Designing an antibody Fv against a molybdopterin synthase sulfur carrier subunit

This site asks a binder to cover exposed hydrophobic side chains while accommodating nearby carboxylates, which are costly to take out of water without a polar partner. The target is the molybdopterin synthase sulfur carrier subunit from Tissierellia.

Target sequence: MKVEVRYFATLRSKGIKKETIELPNEMQVSELLEKLNIKDEDVAILLVNGIITTSDTIIQDKDTISLFPPVGGG

Starting Fv: VH: EVKLVESEGGLVQPGSSMKFSCTASGFTFSDSNMAWVRQVPGKGLEWVANILTVENLIDYLDSLKSRFIISRDNAKNILYLQMSSLKSEDTATYYCARLPGYHSLDYWGQGTTLTVSS VL: DIVMTQSQKFMSTSVGDRVSVTCKASQNRSKYLAWYQQKPGQSPKALIYSISNRFSGVPDRFTGSGSGTDFTLTINNVQSEDLAYFCQQSSYARLTFGGGTKLEIK

Every structure and outcome here reflects how a prediction model sees the interface, and none comes from a lab. Numbering is sequential along each chain. Binder residues are marked heavy or light, and all others belong to the target. The parent sequence is the best design at the start of each round.

1. The replacements are light Tyr92Leu and light Ala93Val, in CDR-L3. Light Tyr92 hydrogen bonds to Asp40 and lies against it, Val43, Leu46, Thr54 and Ser55, while light Ala93 shares a backbone hydrogen bond with Ala44. The pair is expected to hurt and is dropped. Valine keeps the backbone bond and leucine most of the packing, but contact with Asp40 disappears, which is the likely cost.

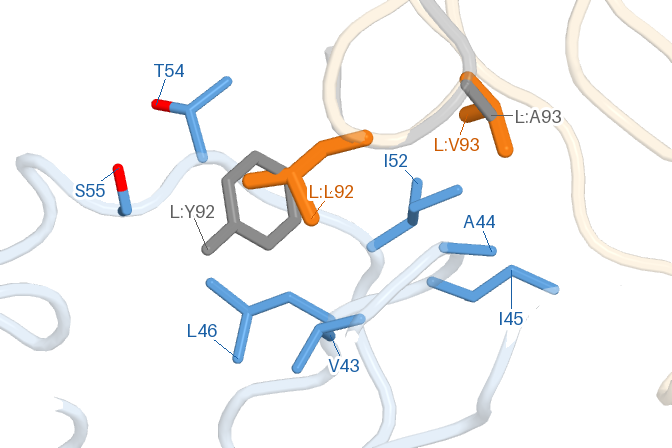
Light Tyr92Leu and Ala93Val near target Val43, Ala44, Leu46 and Thr54, with old side chains gray, new ones orange and the target blue. These views use one predicted model apiece and draw its polar contacts as dashes; the text goes by what most predictions agree on, which may be fewer bonds.

2. Heavy Leu52Tyr, Leu57Asp and Gly101Asn come together. The leucines rest on Ile45 and Leu47 respectively, and the glycine grazes Val71. This set is expected to hurt badly, so the parent sequence stays. The variant cannot be placed reliably on the target. A carboxylate facing hydrophobic surface and crowding by larger side chains are both plausible causes.

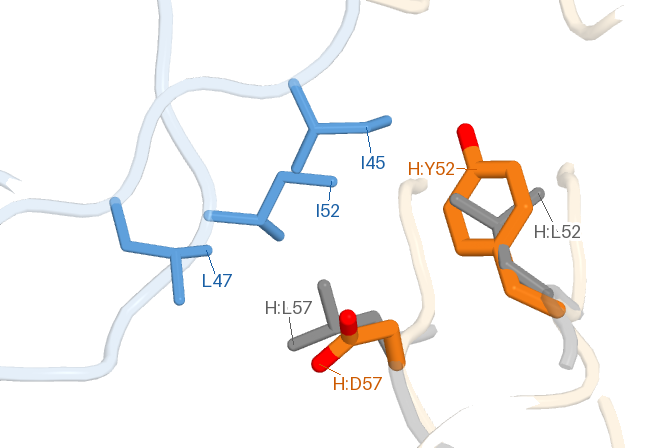
Heavy Leu57Asp and Leu52Tyr, laid onto the parent's pose beside target Ile45, Leu47 and Ile52.

3. Heavy Val54Leu and Glu55Leu alter neighboring CDR-H2 residues that both lean on Phe68. They are expected to help, and both join the parent sequence. Heavy Leu54 reaches Ile45 as well as Phe68, while heavy Leu55 only brushes Leu47 and Phe68. The gain may come from that longer reach, from removing a charge beside a hydrophobic patch, or both.

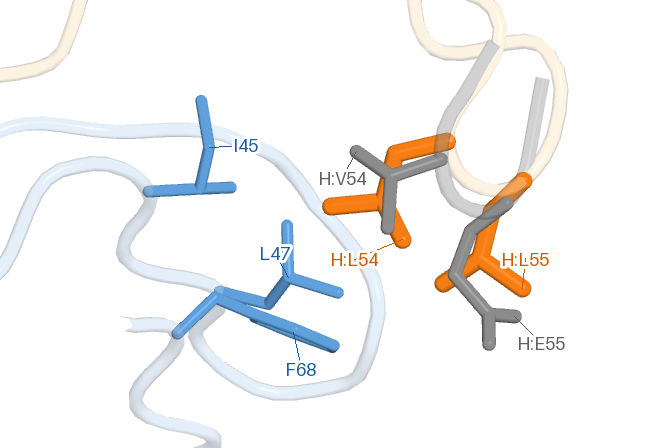
Heavy Val54Leu and Glu55Leu with target Ile45, Leu47 and Phe68.

4. This round combines light Tyr32Phe, Ser91Arg and Ala93Val. The tyrosine sits on Pro70, the serine just reaches Asp40, and the alanine has its backbone bond to Ala44. Little difference is expected, and the parent sequence is unchanged. Light Arg91 forms salt bridges with Asp40 and Asp56 and hydrogen bonds to Ser55, and light Phe32 stays on Pro70. Light Val93 loses the backbone bond, however, so gains and losses may cancel.

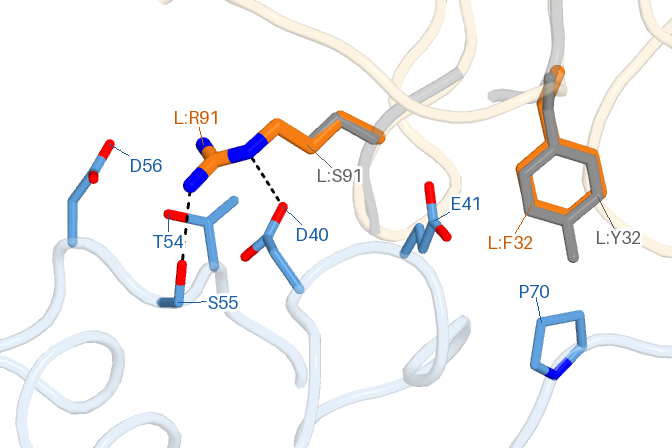
Light Ser91Arg and Tyr32Phe with target Asp40, Ser55, Asp56 and Pro70.

5. Next are heavy Pro100Ala, heavy Tyr102Ile and light Phe55Glu. Of the old residues, only the CDR-H3 tyrosine makes steady contact, covering Ala44, Ile45 and Val71. The combination is expected to hurt a great deal and is discarded. Isoleucine misses Val71, and heavy Leu52 and heavy Leu54 both come off Ile45. The ring may help seat the heavy chain, though the other replacements could act indirectly.

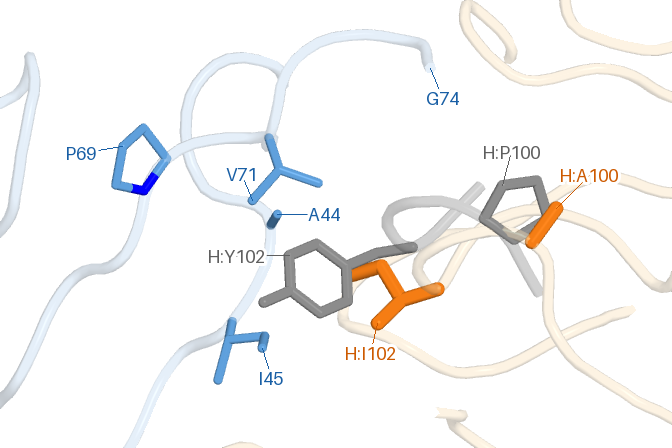
Heavy Tyr102Ile and Pro100Ala near target Ala44, Ile45 and Val71.

6. Heavy Tyr102Glu is tried with light Arg29Tyr and light Phe55Asn. The tyrosine covers Ala44, Ile45 and Val71, the arginine forms a salt bridge with Asp40, and the phenylalanine has no regular target partner. Expected to hurt severely, these are left behind. Glutamate retains only Ile45, and light Tyr29 makes no lasting contact. Lost hydrophobic cover and a more negative binder facing an acidic site probably both matter.

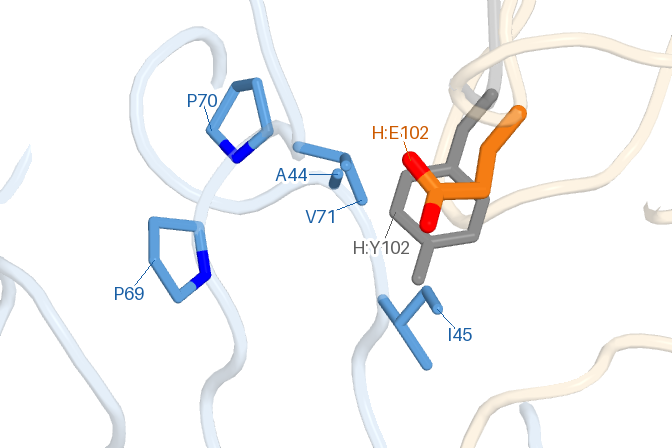
Heavy Tyr102Glu with target Ala44, Ile45, Pro70 and Val71.

7. Heavy Ile58Gly removes a side chain from a residue that skims Ile52, and light Tyr92Phe removes the hydroxyl from the tyrosine bonded to Asp40. Together they are expected to hurt greatly, and neither is kept. Phenylalanine packs against the same residues but lacks the hydrogen bond. That loss may be responsible, although glycine could also loosen CDR-H2.

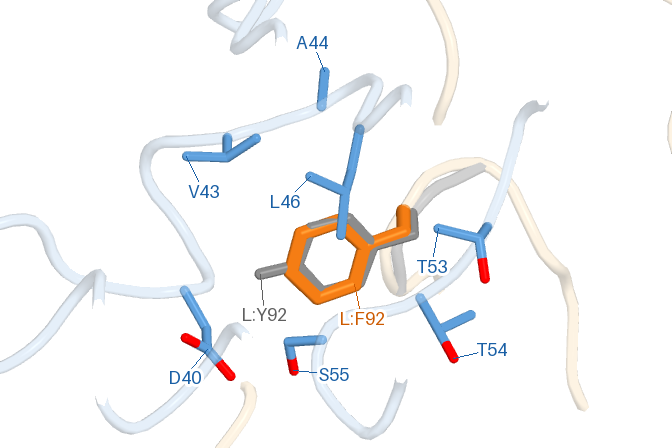
Light Tyr92Phe among target Asp40, Val43, Leu46, Thr54 and Ser55.

8. Light Tyr92Phe, beside Asp40, is now paired with heavy Asp59Ser, where the aspartate lies against Ile52. The parent sequence stands, as this pair is also expected to hurt badly. The ring again packs without bonding to Asp40, and serine hardly reaches Ile52. The repeated result points toward the hydroxyl, though neither round isolates it.

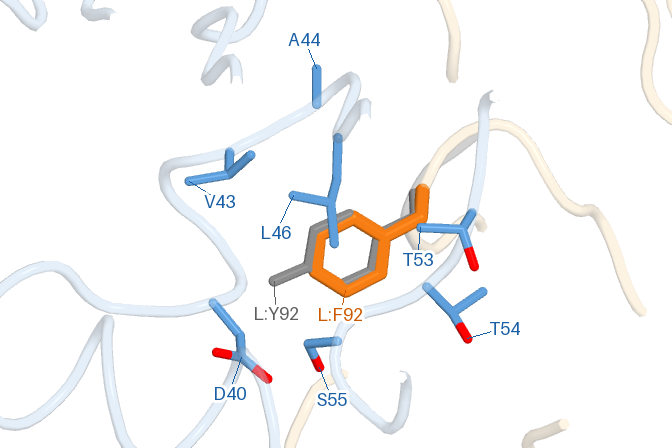
Light Tyr92Phe beside target Asp40, Val43, Leu46 and Ser55.

9. Heavy Pro100Arg accompanies light Ser91Arg and light Ala93Val. The proline has no steady contact, the serine grazes Asp40, and the alanine's backbone bonds to Ala44. This set is expected to help and becomes part of the parent sequence. Light Arg91 again engages Asp40, Asp56 and Ser55, and light Val93 again gives up the backbone bond. Glu41 gains a salt bridge from light Arg29 and a backbone hydrogen bond with light Ser30. Heavy Arg100 finds no stable partner, so any contribution is presumably through charge or loop shape. Round 4 lacks it but also differs at light 32, leaving the credit uncertain.

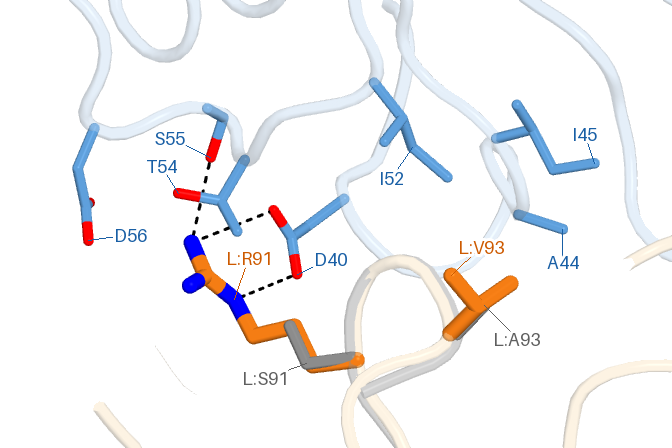
Light Ser91Arg and Ala93Val with target Asp40, Ala44, Ser55 and Asp56.

10. Heavy Leu54Phe, light Tyr32Gly and light Tyr92Thr are made at once. The leucine contacts Ile45 and Phe68, light Tyr32 covers Pro70, and light Tyr92 bonds to Asp40 amid its packing partners. The set is expected to hurt considerably and is rejected. No dependable binding geometry emerges. Stripping both aromatic rings from the light chain is a likely cause, and the phenylalanine cannot be judged separately.

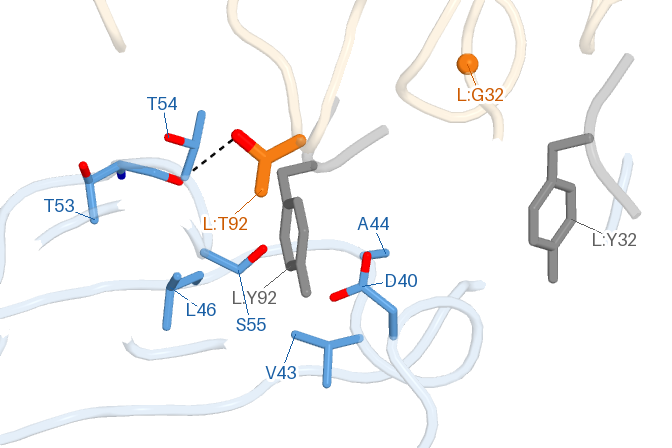
Light Tyr92Thr and Tyr32Gly, shown with target Asp40, Val43, Leu46 and Thr54.

11. Heavy Leu57Lys and Ile58Val change a leucine now resting on Leu47 and Ile52 and an isoleucine at the edge of Ile52. They are expected to hurt substantially and are not carried forward. The placement of the Fv becomes uncertain. As with aspartate in round 2, a charge at heavy 57 probably suits these hydrophobic neighbors poorly.

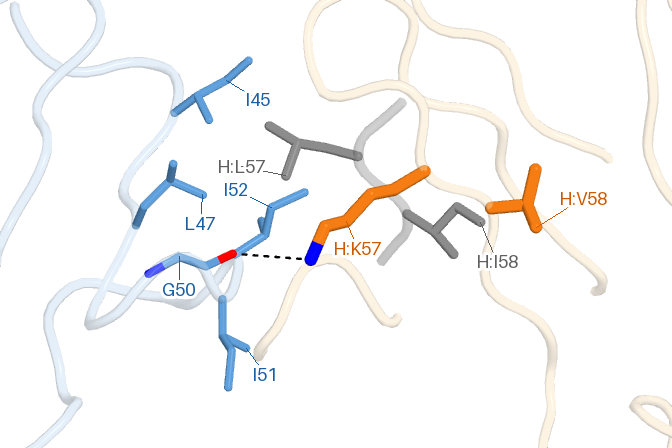
Heavy Leu57Lys and Ile58Val near target Ile45, Leu47 and Ile52.

12. Light Tyr32Phe returns, with light Leu95Phe. The tyrosine lies on Pro70, and the leucine has no consistent target contact. The pair is expected to help, giving a new parent sequence. Light Phe32 keeps Pro70 and adds a backbone hydrogen bond with Glu41, while light Arg29 loses its salt bridge to that residue. Light Phe95 makes no steady contact either. The contacts do not clearly explain the gain, which might involve packing within the Fv.

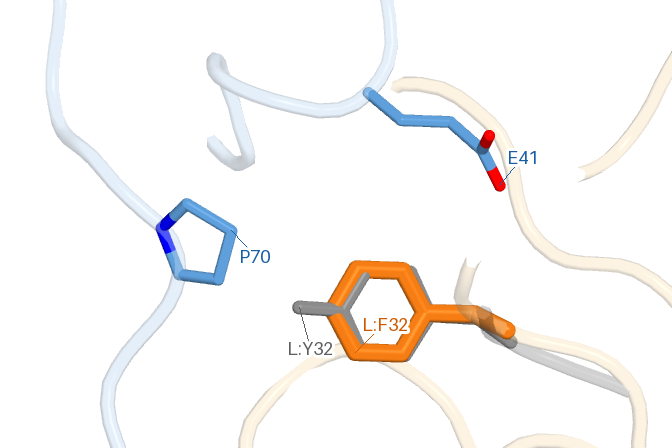
Light Tyr32Phe beside target Glu41 and Pro70.

13. Light Ser30Leu and Val93Glu replace a serine that hydrogen bonds to Glu41 and a valine that brushes Ala44 and Ile45. This is expected to hurt sharply, so both are dropped. Glutamate settles against Ile52, but leucine loses Glu41. Light Arg29 also loses its salt bridge to Asp40, and light Lys31 its bonds to Glu41 and Asp42, suggesting that CDR-L1 slips from the acidic stretch.

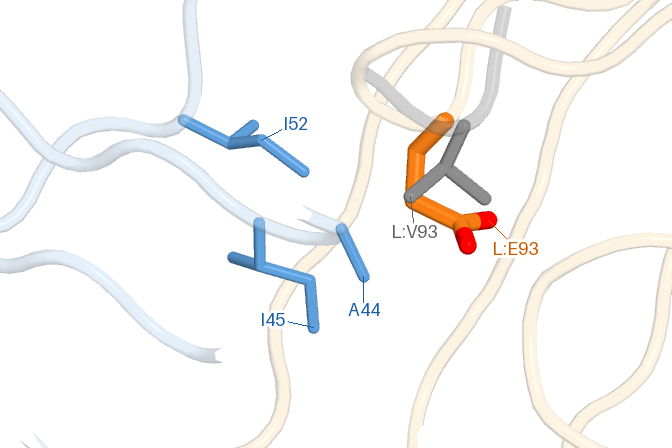
Light Val93Glu with target Ala44, Ile45 and Ile52.

14. Heavy Asn33Thr and Gly101Ala involve an asparagine without lasting target contact and a glycine that skims Val71. They are expected to hurt badly, and the parent sequence is retained. No trustworthy pose is available to explain why. Alongside round 2, this suggests that heavy 101 may need glycine's small size or backbone freedom, though it never changes alone.

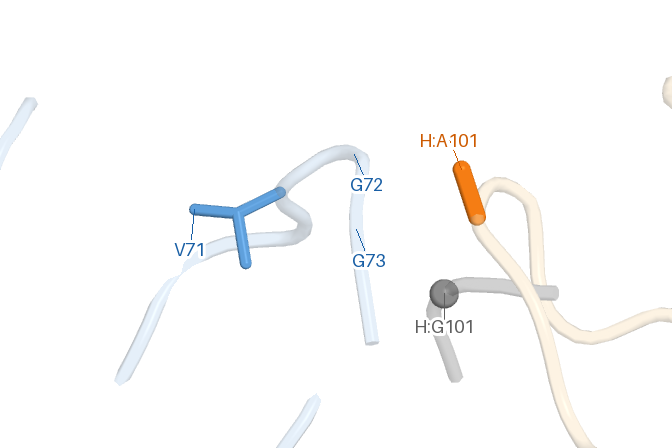
Heavy Gly101Ala, laid onto the parent's pose near target Val71, Gly72 and Gly73.

15. Heavy Leu57Pro and Asp59Ser alter residues lying against Leu47 and Ile52 respectively. The pair is expected to hurt greatly and is set aside. Proline contacts Ile52 instead of Leu47, and serine only grazes Ile52. Some packing appears elsewhere, but the light chain loses hydrogen bonds to Glu41 and Ser55, so a reshaped CDR-H2 may shift the whole Fv.

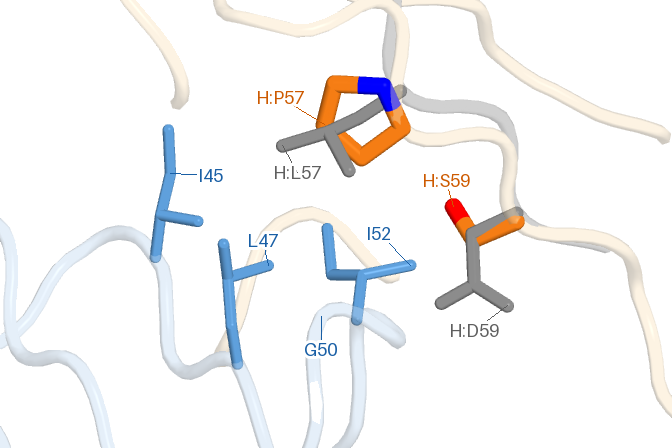
Heavy Leu57Pro and Asp59Ser with target Ile45, Leu47 and Ile52.

The best design overall comes from round 12. It carries heavy Val54Leu, Glu55Leu and Pro100Arg, plus light Tyr32Phe, Ser91Arg, Ala93Val and Leu95Phe. It is predicted to be far better than the start, with a confidently modelled interface.

Final Fv: VH: EVKLVESEGGLVQPGSSMKFSCTASGFTFSDSNMAWVRQVPGKGLEWVANILTLLNLIDYLDSLKSRFIISRDNAKNILYLQMSSLKSEDTATYYCARLRGYHSLDYWGQGTTLTVSS VL: DIVMTQSQKFMSTSVGDRVSVTCKASQNRSKFLAWYQQKPGQSPKALIYSISNRFSGVPDRFTGSGSGTDFTLTINNVQSEDLAYFCQQSRYVRFTFGGGTKLEIK

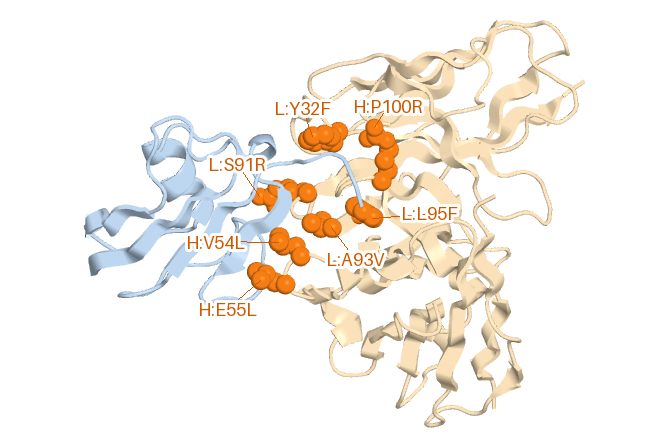
The whole final complex, with the target pale blue, the binder pale orange and side chains that differ from the start as orange spheres.

The predictions favor a heavy chain that covers the hydrophobic surface: leucines at heavy 52, 54 and 57 over Ile45, Phe68 and Leu47, and tyrosine at heavy 102 across Ala44, Ile45 and Val71, with heavy Asp59 against Ile52. They favor a light chain that answers the acids, with arginine at light 29 and 91 and lysine at light 31 pairing with Asp40, Asp56 and Asp42. Light Ser30 bonds to Glu41, an aromatic ring at light 32 covers Pro70, and light Tyr92 supplies both packing and a hydroxyl for Asp40.

Because replacements always come in groups, each single-position preference is an inference. With that limit, the predictions argue against charge or proline at heavy 57, a side chain at heavy 101, serine at heavy 59, loss of the ring at heavy 102 or the hydroxyl at light 92, and bulky uncharged residues at light 29 and 30.